# Mutating a nanobody against a flagellar FlbD family protein

The target is a flagellar FlbD family protein from Acidobacteriota, and the sequence used here may be one domain of it.

Target sequence: MIDLTRLNGHRLILNCDLIRFAEPAPDTTITLVTGEKLIVRESCDELIARMLAWRGSVLRTAWPDAASALFAKTDDLAHKHAHAHPKHDSDC

Starting nanobody (VHH) sequence: EVQLVESGGGVVQPGGSLRLSCAASGFILRDHYNYWYRQAAGIERELIASISYKGRTYYVDSVKGRFTISRDNSENTMYLQMNSLRAEDTGLYYCAATTRYDSSYFDRFYWGQGTLVTVSS

Backbone model:
Amino acid sequence: MIDLTRLNGHRLILNCDLIRFAEPAPDTTITLVTGEKLIVRESCDELIARMLAWRGSVLRTAWPDAASALFAKTDDLAHKHAHAHPKHDSDC
Amino acid sequence: EVQLVESGGGVVQPGGSLRLSCAASGFILRDHYNYWYRQAAGIERELIASISYKGRTYYVDSVKGRFTISRDNSENTMYLQMNSLRAEDTGLYYCAATTRYDSSYFDRFYWGQGTLVTVSS
């Protein structure tokens, strides 16, 4: 779900998986897979950025090992717990 | 009642020019977003040009520099001046308007019936 603003200023929370395309016409006009249209205040570039942020947040939730690996590195700066169980075969 | 009527379509040679008109009744074009769409055979309607409440214009890349949208508020009429026409510009040309924002769940568009433009020798 992404957070958008209709032309009248009302909040719109949209399932971005339902977007077929968007056009800067001259305000951003979203066409849904159903053919229905929504005009929003956010630019097409802002729409893209919010969609990327949403998809990135889903991936971070589904990939806790990446976050755990980061926390282990941070914890290693304080003490040395990350070194105890690294499970990567990186030569780098 | 809300009505949009396109006119000015016809047959023109490549490189030629044509001017489309869209007369509105039942509402004031200037208070709404106004659009030109085009539909080639077997293809969905595509936006080609638009003009906002404040007169801001927008064009898709394929027509930019060749087509000009304008509005005559005293005649409640919108125009599309098409220059340097190409065979790929052939299609049905629709004018459209979105009513001023209302309580509708989606932003509804009103459509004309279309005017045919054929670019061929």

The site on the target comprises strand residues R6, R20, E23, P24 and E36 to I39, with loop residues L7, N8 and A25 to D27. Numbering runs sequentially along each chain rather than following an antibody scheme.

All structures and binding effects here are computed, so experiments might show something different. Each mutant is made from the best nanobody so far, the running best, and compared with it.

## Y105P, F106V and D107W

Is binding increased, decreased or unchanged by Y105P, F106V and D107W? It is predicted to be greatly increased.

The starting nanobody has no reliable placement on the target, whereas this CDR3 mutant does. Its P105 rests against target R6 and its V106 against target E36. Its W107 contacts target L7, K37, L38 and I39 and forms a backbone-to-backbone hydrogen bond with K37. A large aromatic ring plausibly suits this largely nonpolar patch better than aspartate, but the three mutations share the credit. All are carried forward.

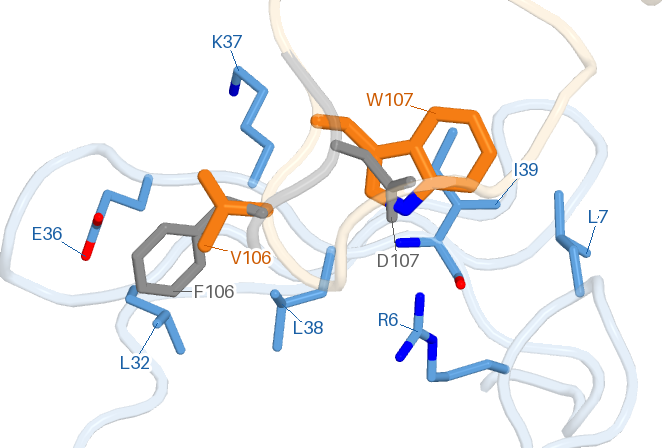
D107W and F106V beside target R6, L7 and E36 to I39, with old side chains gray, new ones orange and target residues blue. Dashes in these pictures mark polar contacts in a single prediction; the text follows the consensus of the predictions, so the two can differ.

## Y59S, R100G and S103D

What are Y59S, R100G and S103D likely to do to binding? They are predicted to diminish it sharply.

In the running best, Y59 makes no lasting target contact, R100 grazes target L7 and S103 grazes target R6. The mutant cannot be placed with confidence, which such light contacts do not explain. Glycine might loosen CDR3, but its effect is not isolated. The set is dropped.

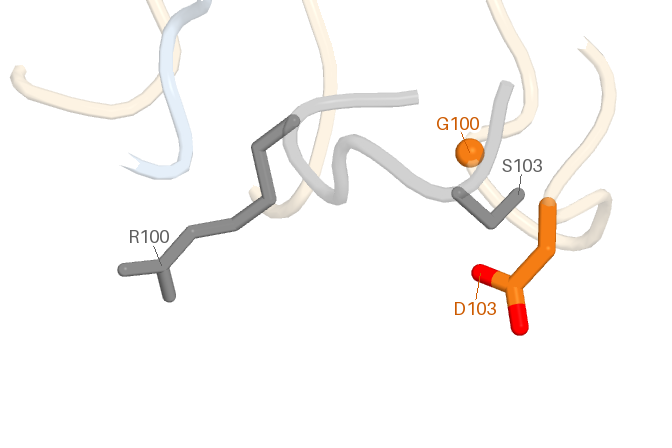
S103D and R100G laid onto the earlier design's pose, with no target residue close enough to draw.

## I28T, Y59S and T98A

If I28T, Y59S and T98A are made, does binding suffer? Yes, predicted binding suffers badly.

Binder positions 28 and 59 have no steady target contact before or after, while position 98 loses a faint touch on target I39. Elsewhere, binder D102 loses its packing and salt bridge with target R6 and its hydrogen bond to the target L7 backbone. New contacts from binder Y33 to target P26 and from the binder S104 backbone to target R6 apparently do not compensate. The running best stands.

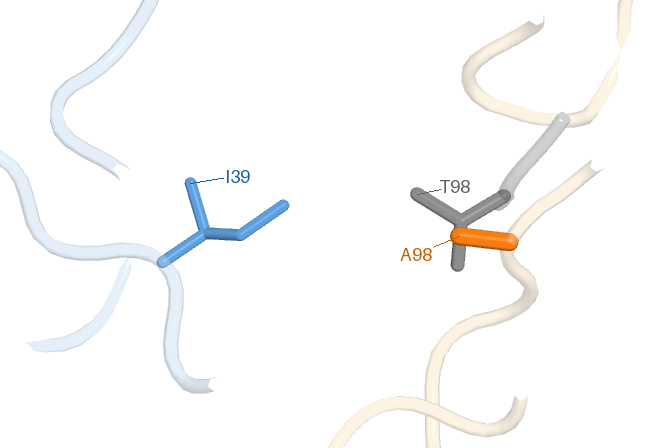
T98A beside target I39.

## Y35I, Y59S and S103D

Which binds more strongly, the running best or its mutant with Y35I, Y59S and S103D? The running best is predicted to be far stronger, and it stays.

Binder Y35 lightly touches target A25 and I39, and the other two positions have little or no contact. The mutant has no dependable pose. Replacing an aromatic ring with branched isoleucine could disturb the nanobody's own packing, but the contacts single out no cause.

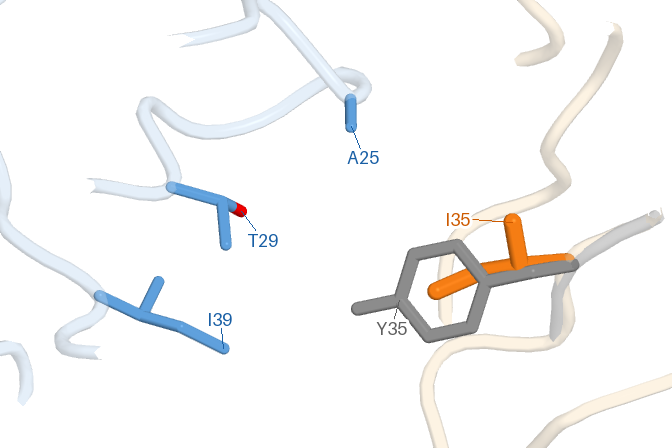
Y35I laid onto the earlier design's pose, near target A25, T29 and I39.

## R56L, T98Y and V106K

Does the nanobody bind better with R56L, T98Y and V106K? No, it is predicted to bind much worse.

Binder R56 lies against target P26 and forms a salt bridge with target D27, which leucine cannot do. T98Y adds bulk near target I39, and V106K puts a long, charged chain where valine meets target E36. Although lysine could in principle pair with that glutamate, no convincing pose emerges, and none of the three is kept.

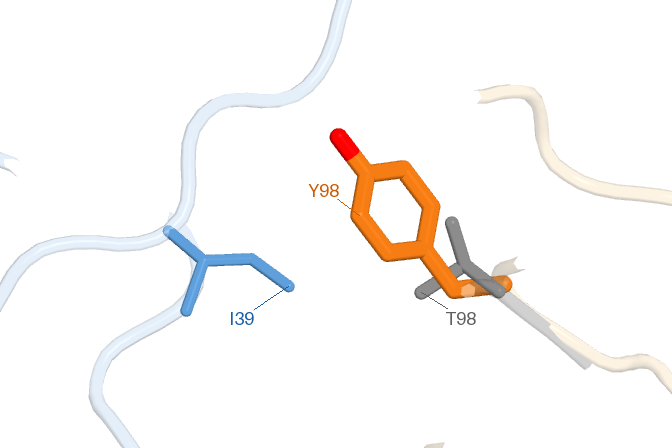
T98Y laid onto the earlier design's pose, beside target I39.

## Y58G

Does Y58G leave binding increased, decreased or unchanged? Computed binding is greatly decreased.

Binder Y58, in CDR2, covers target P24, A25 and P26. With glycine there, the nanobody has no reliable placement. Aromatic rings stack well against prolines, so this lone mutation suggests that the ring is an important support, although glycine's flexibility may also contribute. Y58 stays.

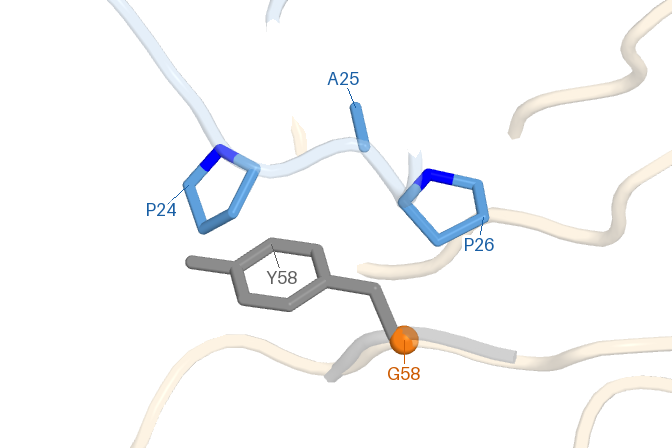
Y58G laid onto the earlier design's pose, beside target P24, A25 and P26.

## Y35I, S52I and S103E

What is the likely effect of Y35I, S52I and S103E? They are expected to weaken binding severely.

Binder S52 fits against target P26, where isoleucine may be too bulky. Binder Y35 only brushes target A25 and I39, as binder S103 does target R6. The mutant's position on the target is uncertain, and any of the three could be responsible. All are discarded.

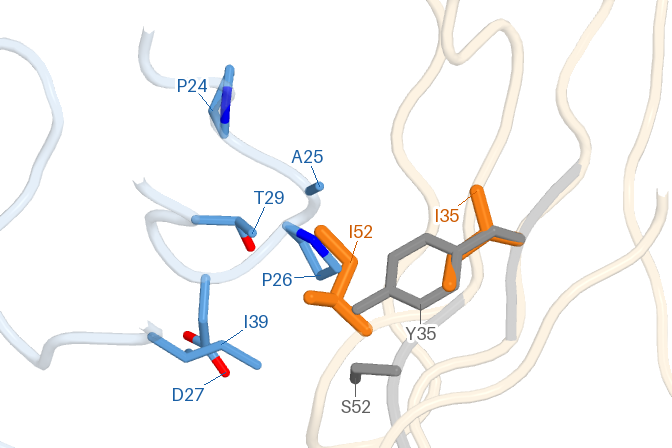
S52I and Y35I laid onto the earlier design's pose, near target P24 to D27 and I39.

## T98A

If T98A is made alone, does binding suffer? Yes, modelled binding suffers greatly.

Threonine and alanine both just reach target I39, so the direct contact explains little. However, binder D102 loses its packing against target R6 and L7 and its hydrogen bond to the L7 backbone. Meanwhile, the binder S104 backbone gains a hydrogen bond to target R6, and binder V106 gains contact with target L38. Both mutants carrying T98A disturb binder D102, suggesting that threonine helps shape CDR3. T98 is retained.

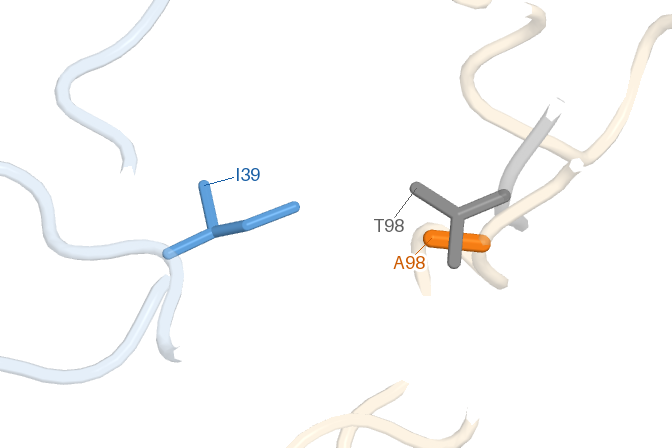
T98A next to target I39.

## S50R, R56K and F109D

Rank the mutant with S50R, R56K and F109D against the running best: which binds more strongly? The running best does, by a wide predicted margin, and it remains in place.

Binder S50 hydrogen-bonds to the target A25 backbone, where arginine may not fit. R56K keeps the charge facing target D27 but changes its geometry, and F109D removes a ring that lies against target K37. The mutant has no trustworthy pose, and these effects cannot be separated.

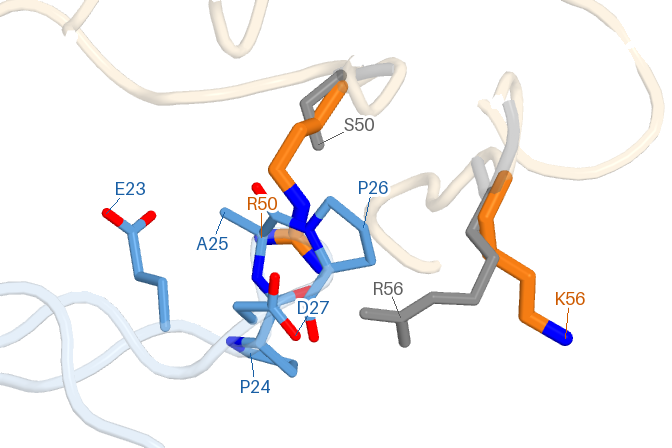
S50R and R56K laid onto the earlier design's pose, near target E23 to D27.

## R56V, V106F and F109E

Is the target bound better with R56V, V106F and F109E? No, predicted binding is far worse.

R56V removes the charge that pairs with target D27, V106F enlarges the side chain against target E36, and F109E replaces the ring against target K37. An acid near lysine looks attractive, but lysine also offers a hydrocarbon stem that may suit phenylalanine. The mutant cannot be placed reliably and is set aside.

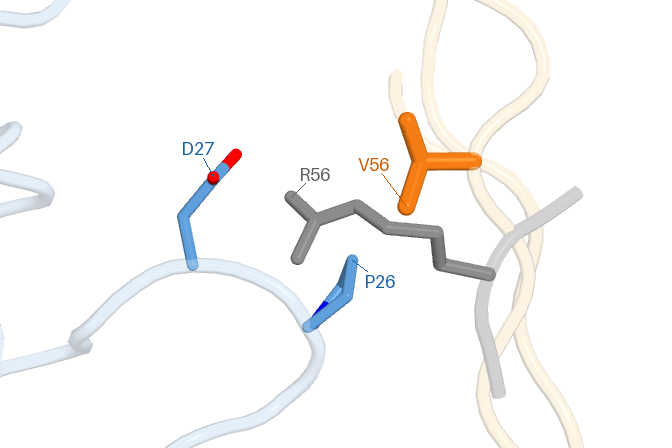
R56V beside target P26 and D27.

## D102E, P105D and F109W

How should binding with D102E, P105D and F109W be classified: increased, decreased or unchanged? It is steeply decreased in the prediction.

Binder D102 nestles against target R6, L7 and N8, with a salt bridge to R6 and hydrogen bonds to the L7 and N8 backbones. Glutamate keeps the charge but may be too long for that arrangement. The binder also loses a rigid proline against target R6 and gains a larger ring near target K37. No clear pose remains to distinguish these causes, and the set is dropped.

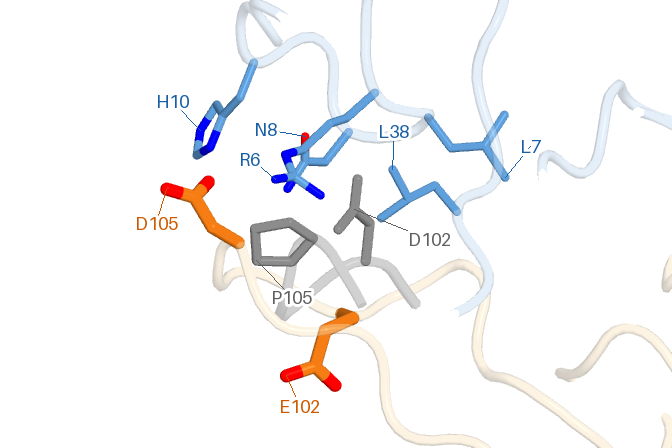
D102E and P105D near target R6, L7, N8, H10 and L38.

## R56Y, D102H and P105W

What are R56Y, D102H and P105W likely to do to binding? The prediction is that they diminish it greatly.

The binder gives up the charges behind its salt bridges to target D27 and R6, and bulky tryptophan replaces the proline against target R6. Either lost charge pairing or crowding could explain why the mutant lacks a credible pose. The running best is unchanged.

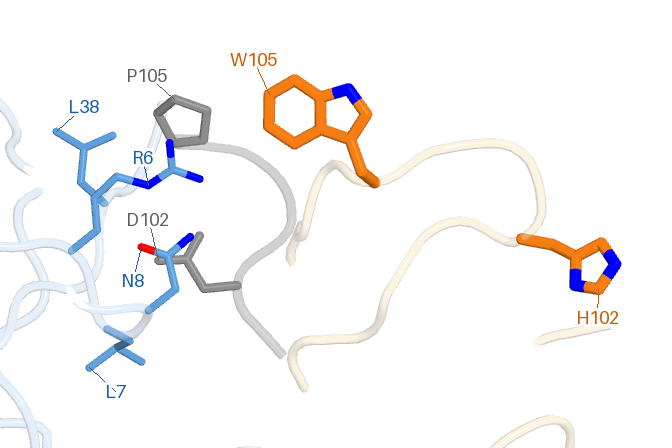
D102H and P105W laid onto the earlier design's pose, near target R6, L7, N8 and L38.

## S103D

If S103D is the only mutation, does binding suffer? Yes, it is predicted to suffer heavily.

Binder S103 merely skims target R6, yet aspartate leaves the nanobody without a reliable placement. That contact does not explain the loss. A second acid beside binder D102 might distort the loop, which would fit the poor results of every mutant carrying S103D or S103E. Serine stays.

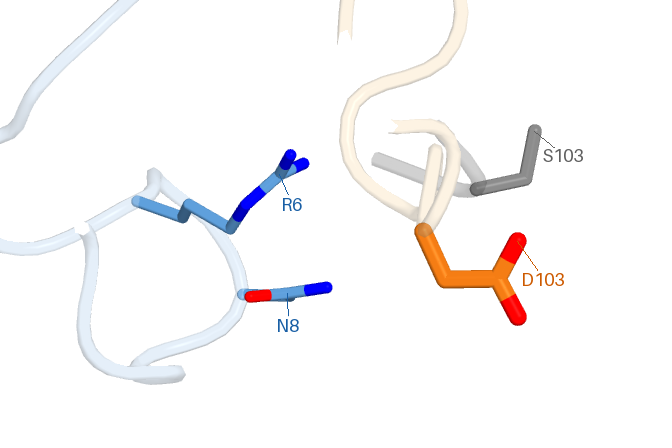
S103D near target R6 and N8.

## Y58M, V106Q and W107V

Which is the stronger binder, the mutant with Y58M, V106Q and W107V or the running best? The running best is computed to be much stronger and is kept.

The binder loses the Y58 ring over target P24 to P26 and the W107 ring against target L7 and K37 to I39. Its valine against target E36 also becomes a polar glutamine. The mutant has no dependable pose, plausibly because methionine and valine cover less surface, though no mutation is isolated.

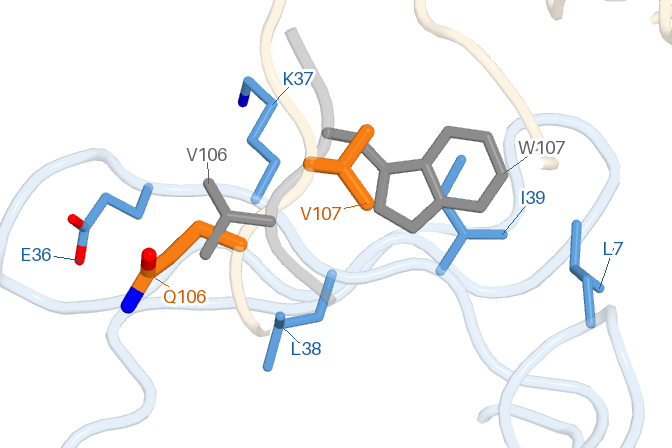
W107V and V106Q beside target L7 and E36 to I39.

## K54D

Does the nanobody bind the target better with K54D? Yes, it is predicted to bind better.

Neither lysine nor aspartate at this CDR2 position makes steady contact with the target, so the contacts do not explain the gain. Reversing the charge might affect the loop's shape or longer-range electrostatics. K54D is carried forward into the running best.

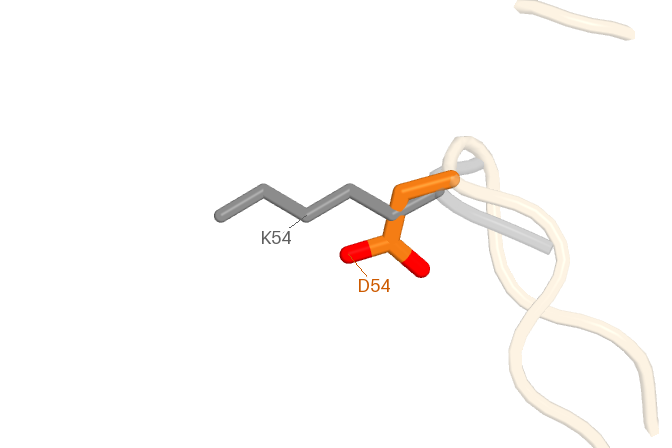
K54D, with no target residue close enough to draw.

## D102Q

Is binding increased, decreased or unchanged with D102Q? Predicted binding is strongly decreased.

Glutamine still lies against target R6, but the salt bridge disappears, along with the packing and hydrogen bonds to target L7 and N8. Binder P105 also loses contact with target R6. This suggests that a short, negatively charged side chain is what engages both the arginine and the neighboring backbone. D102 stays.

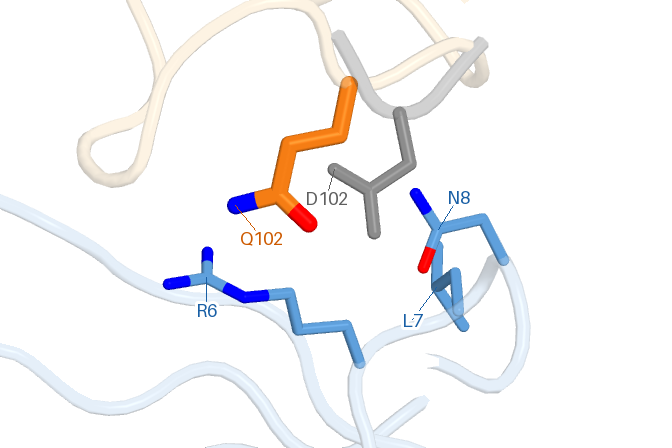
D102Q beside target R6, L7 and N8.

## Y33L

What is Y33L likely to do to binding? It is expected to diminish it greatly.

Binder Y33, in CDR1, contacts target L7, D27 and I39 and hydrogen-bonds to D27. Leucine reaches the same residues but cannot make that bond. Binder S52 gains a hydrogen bond to target D27, while binder D102 loses its packing against target L7 and its bonds to the L7 and N8 backbones. Tyrosine therefore seems both to bind directly and to support the CDR3 contacts, and it is retained.

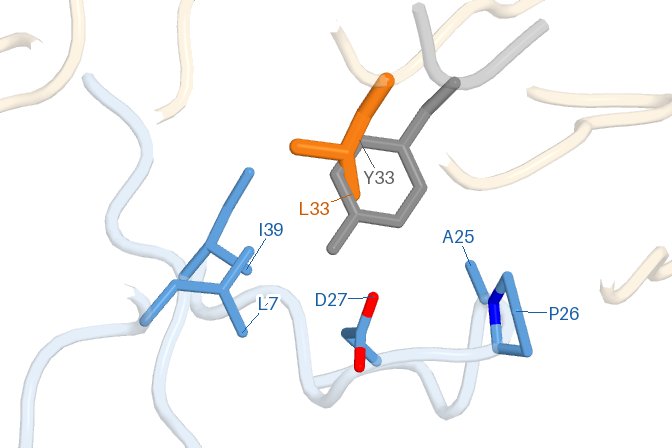
Y33L near target L7, A25 to D27 and I39.

## The design with K54D, Y105P, F106V and D107W

The best design overall carries these four mutations. It is predicted to bind far better than the starting nanobody, with moderate confidence in the modelled interface.

Final sequence: EVQLVESGGGVVQPGGSLRLSCAASGFILRDHYNYWYRQAAGIERELIASISYDGRTYYVDSVKGRFTISRDNSENTMYLQMNSLRAEDTGLYYCAATTRYDSSPVWRFYWGQGTLVTVSS

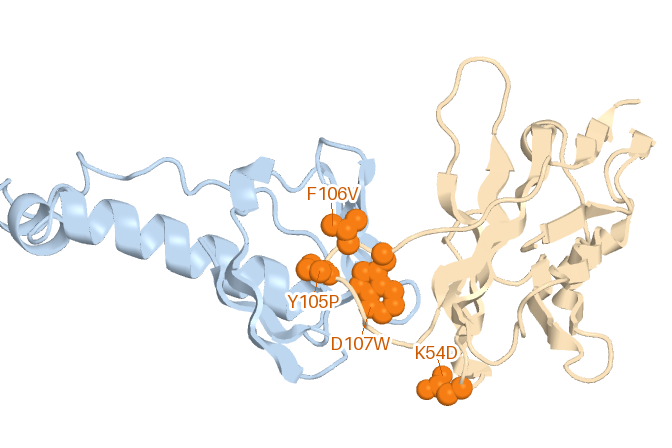
The whole final complex, with the target pale blue, the binder pale orange and the side chains of K54D, Y105P, F106V and D107W as orange spheres.

## What this target wants from a binder

In CDR3, the predictions favor a short acid, D102, against target R6 to N8, and a large aromatic, W107, against target L7 and K37 to I39. Binder P105, V106 and F109 add nonpolar packing against target R6, E36 and K37, respectively. The evidence for binder positions 105 to 107 and 109 comes only from combined mutations.

Around target P24 to D27, the predictions favor tyrosines at binder positions 33 and 58, each supported by a single mutation. The modelled interface also uses the binder's small S50 and S52 and its positively charged R56, none tested alone. In the framework, E44 pairs with target R20 and L47 meets target E23, though neither is varied.

Away from the main contacts, the predictions prefer aspartate to lysine at binder position 54 and favor keeping T98 and S103. They argue against removing the binder's interface rings, neutralizing its D102, or adding an acid at its position 103 simply because a target arginine lies nearby.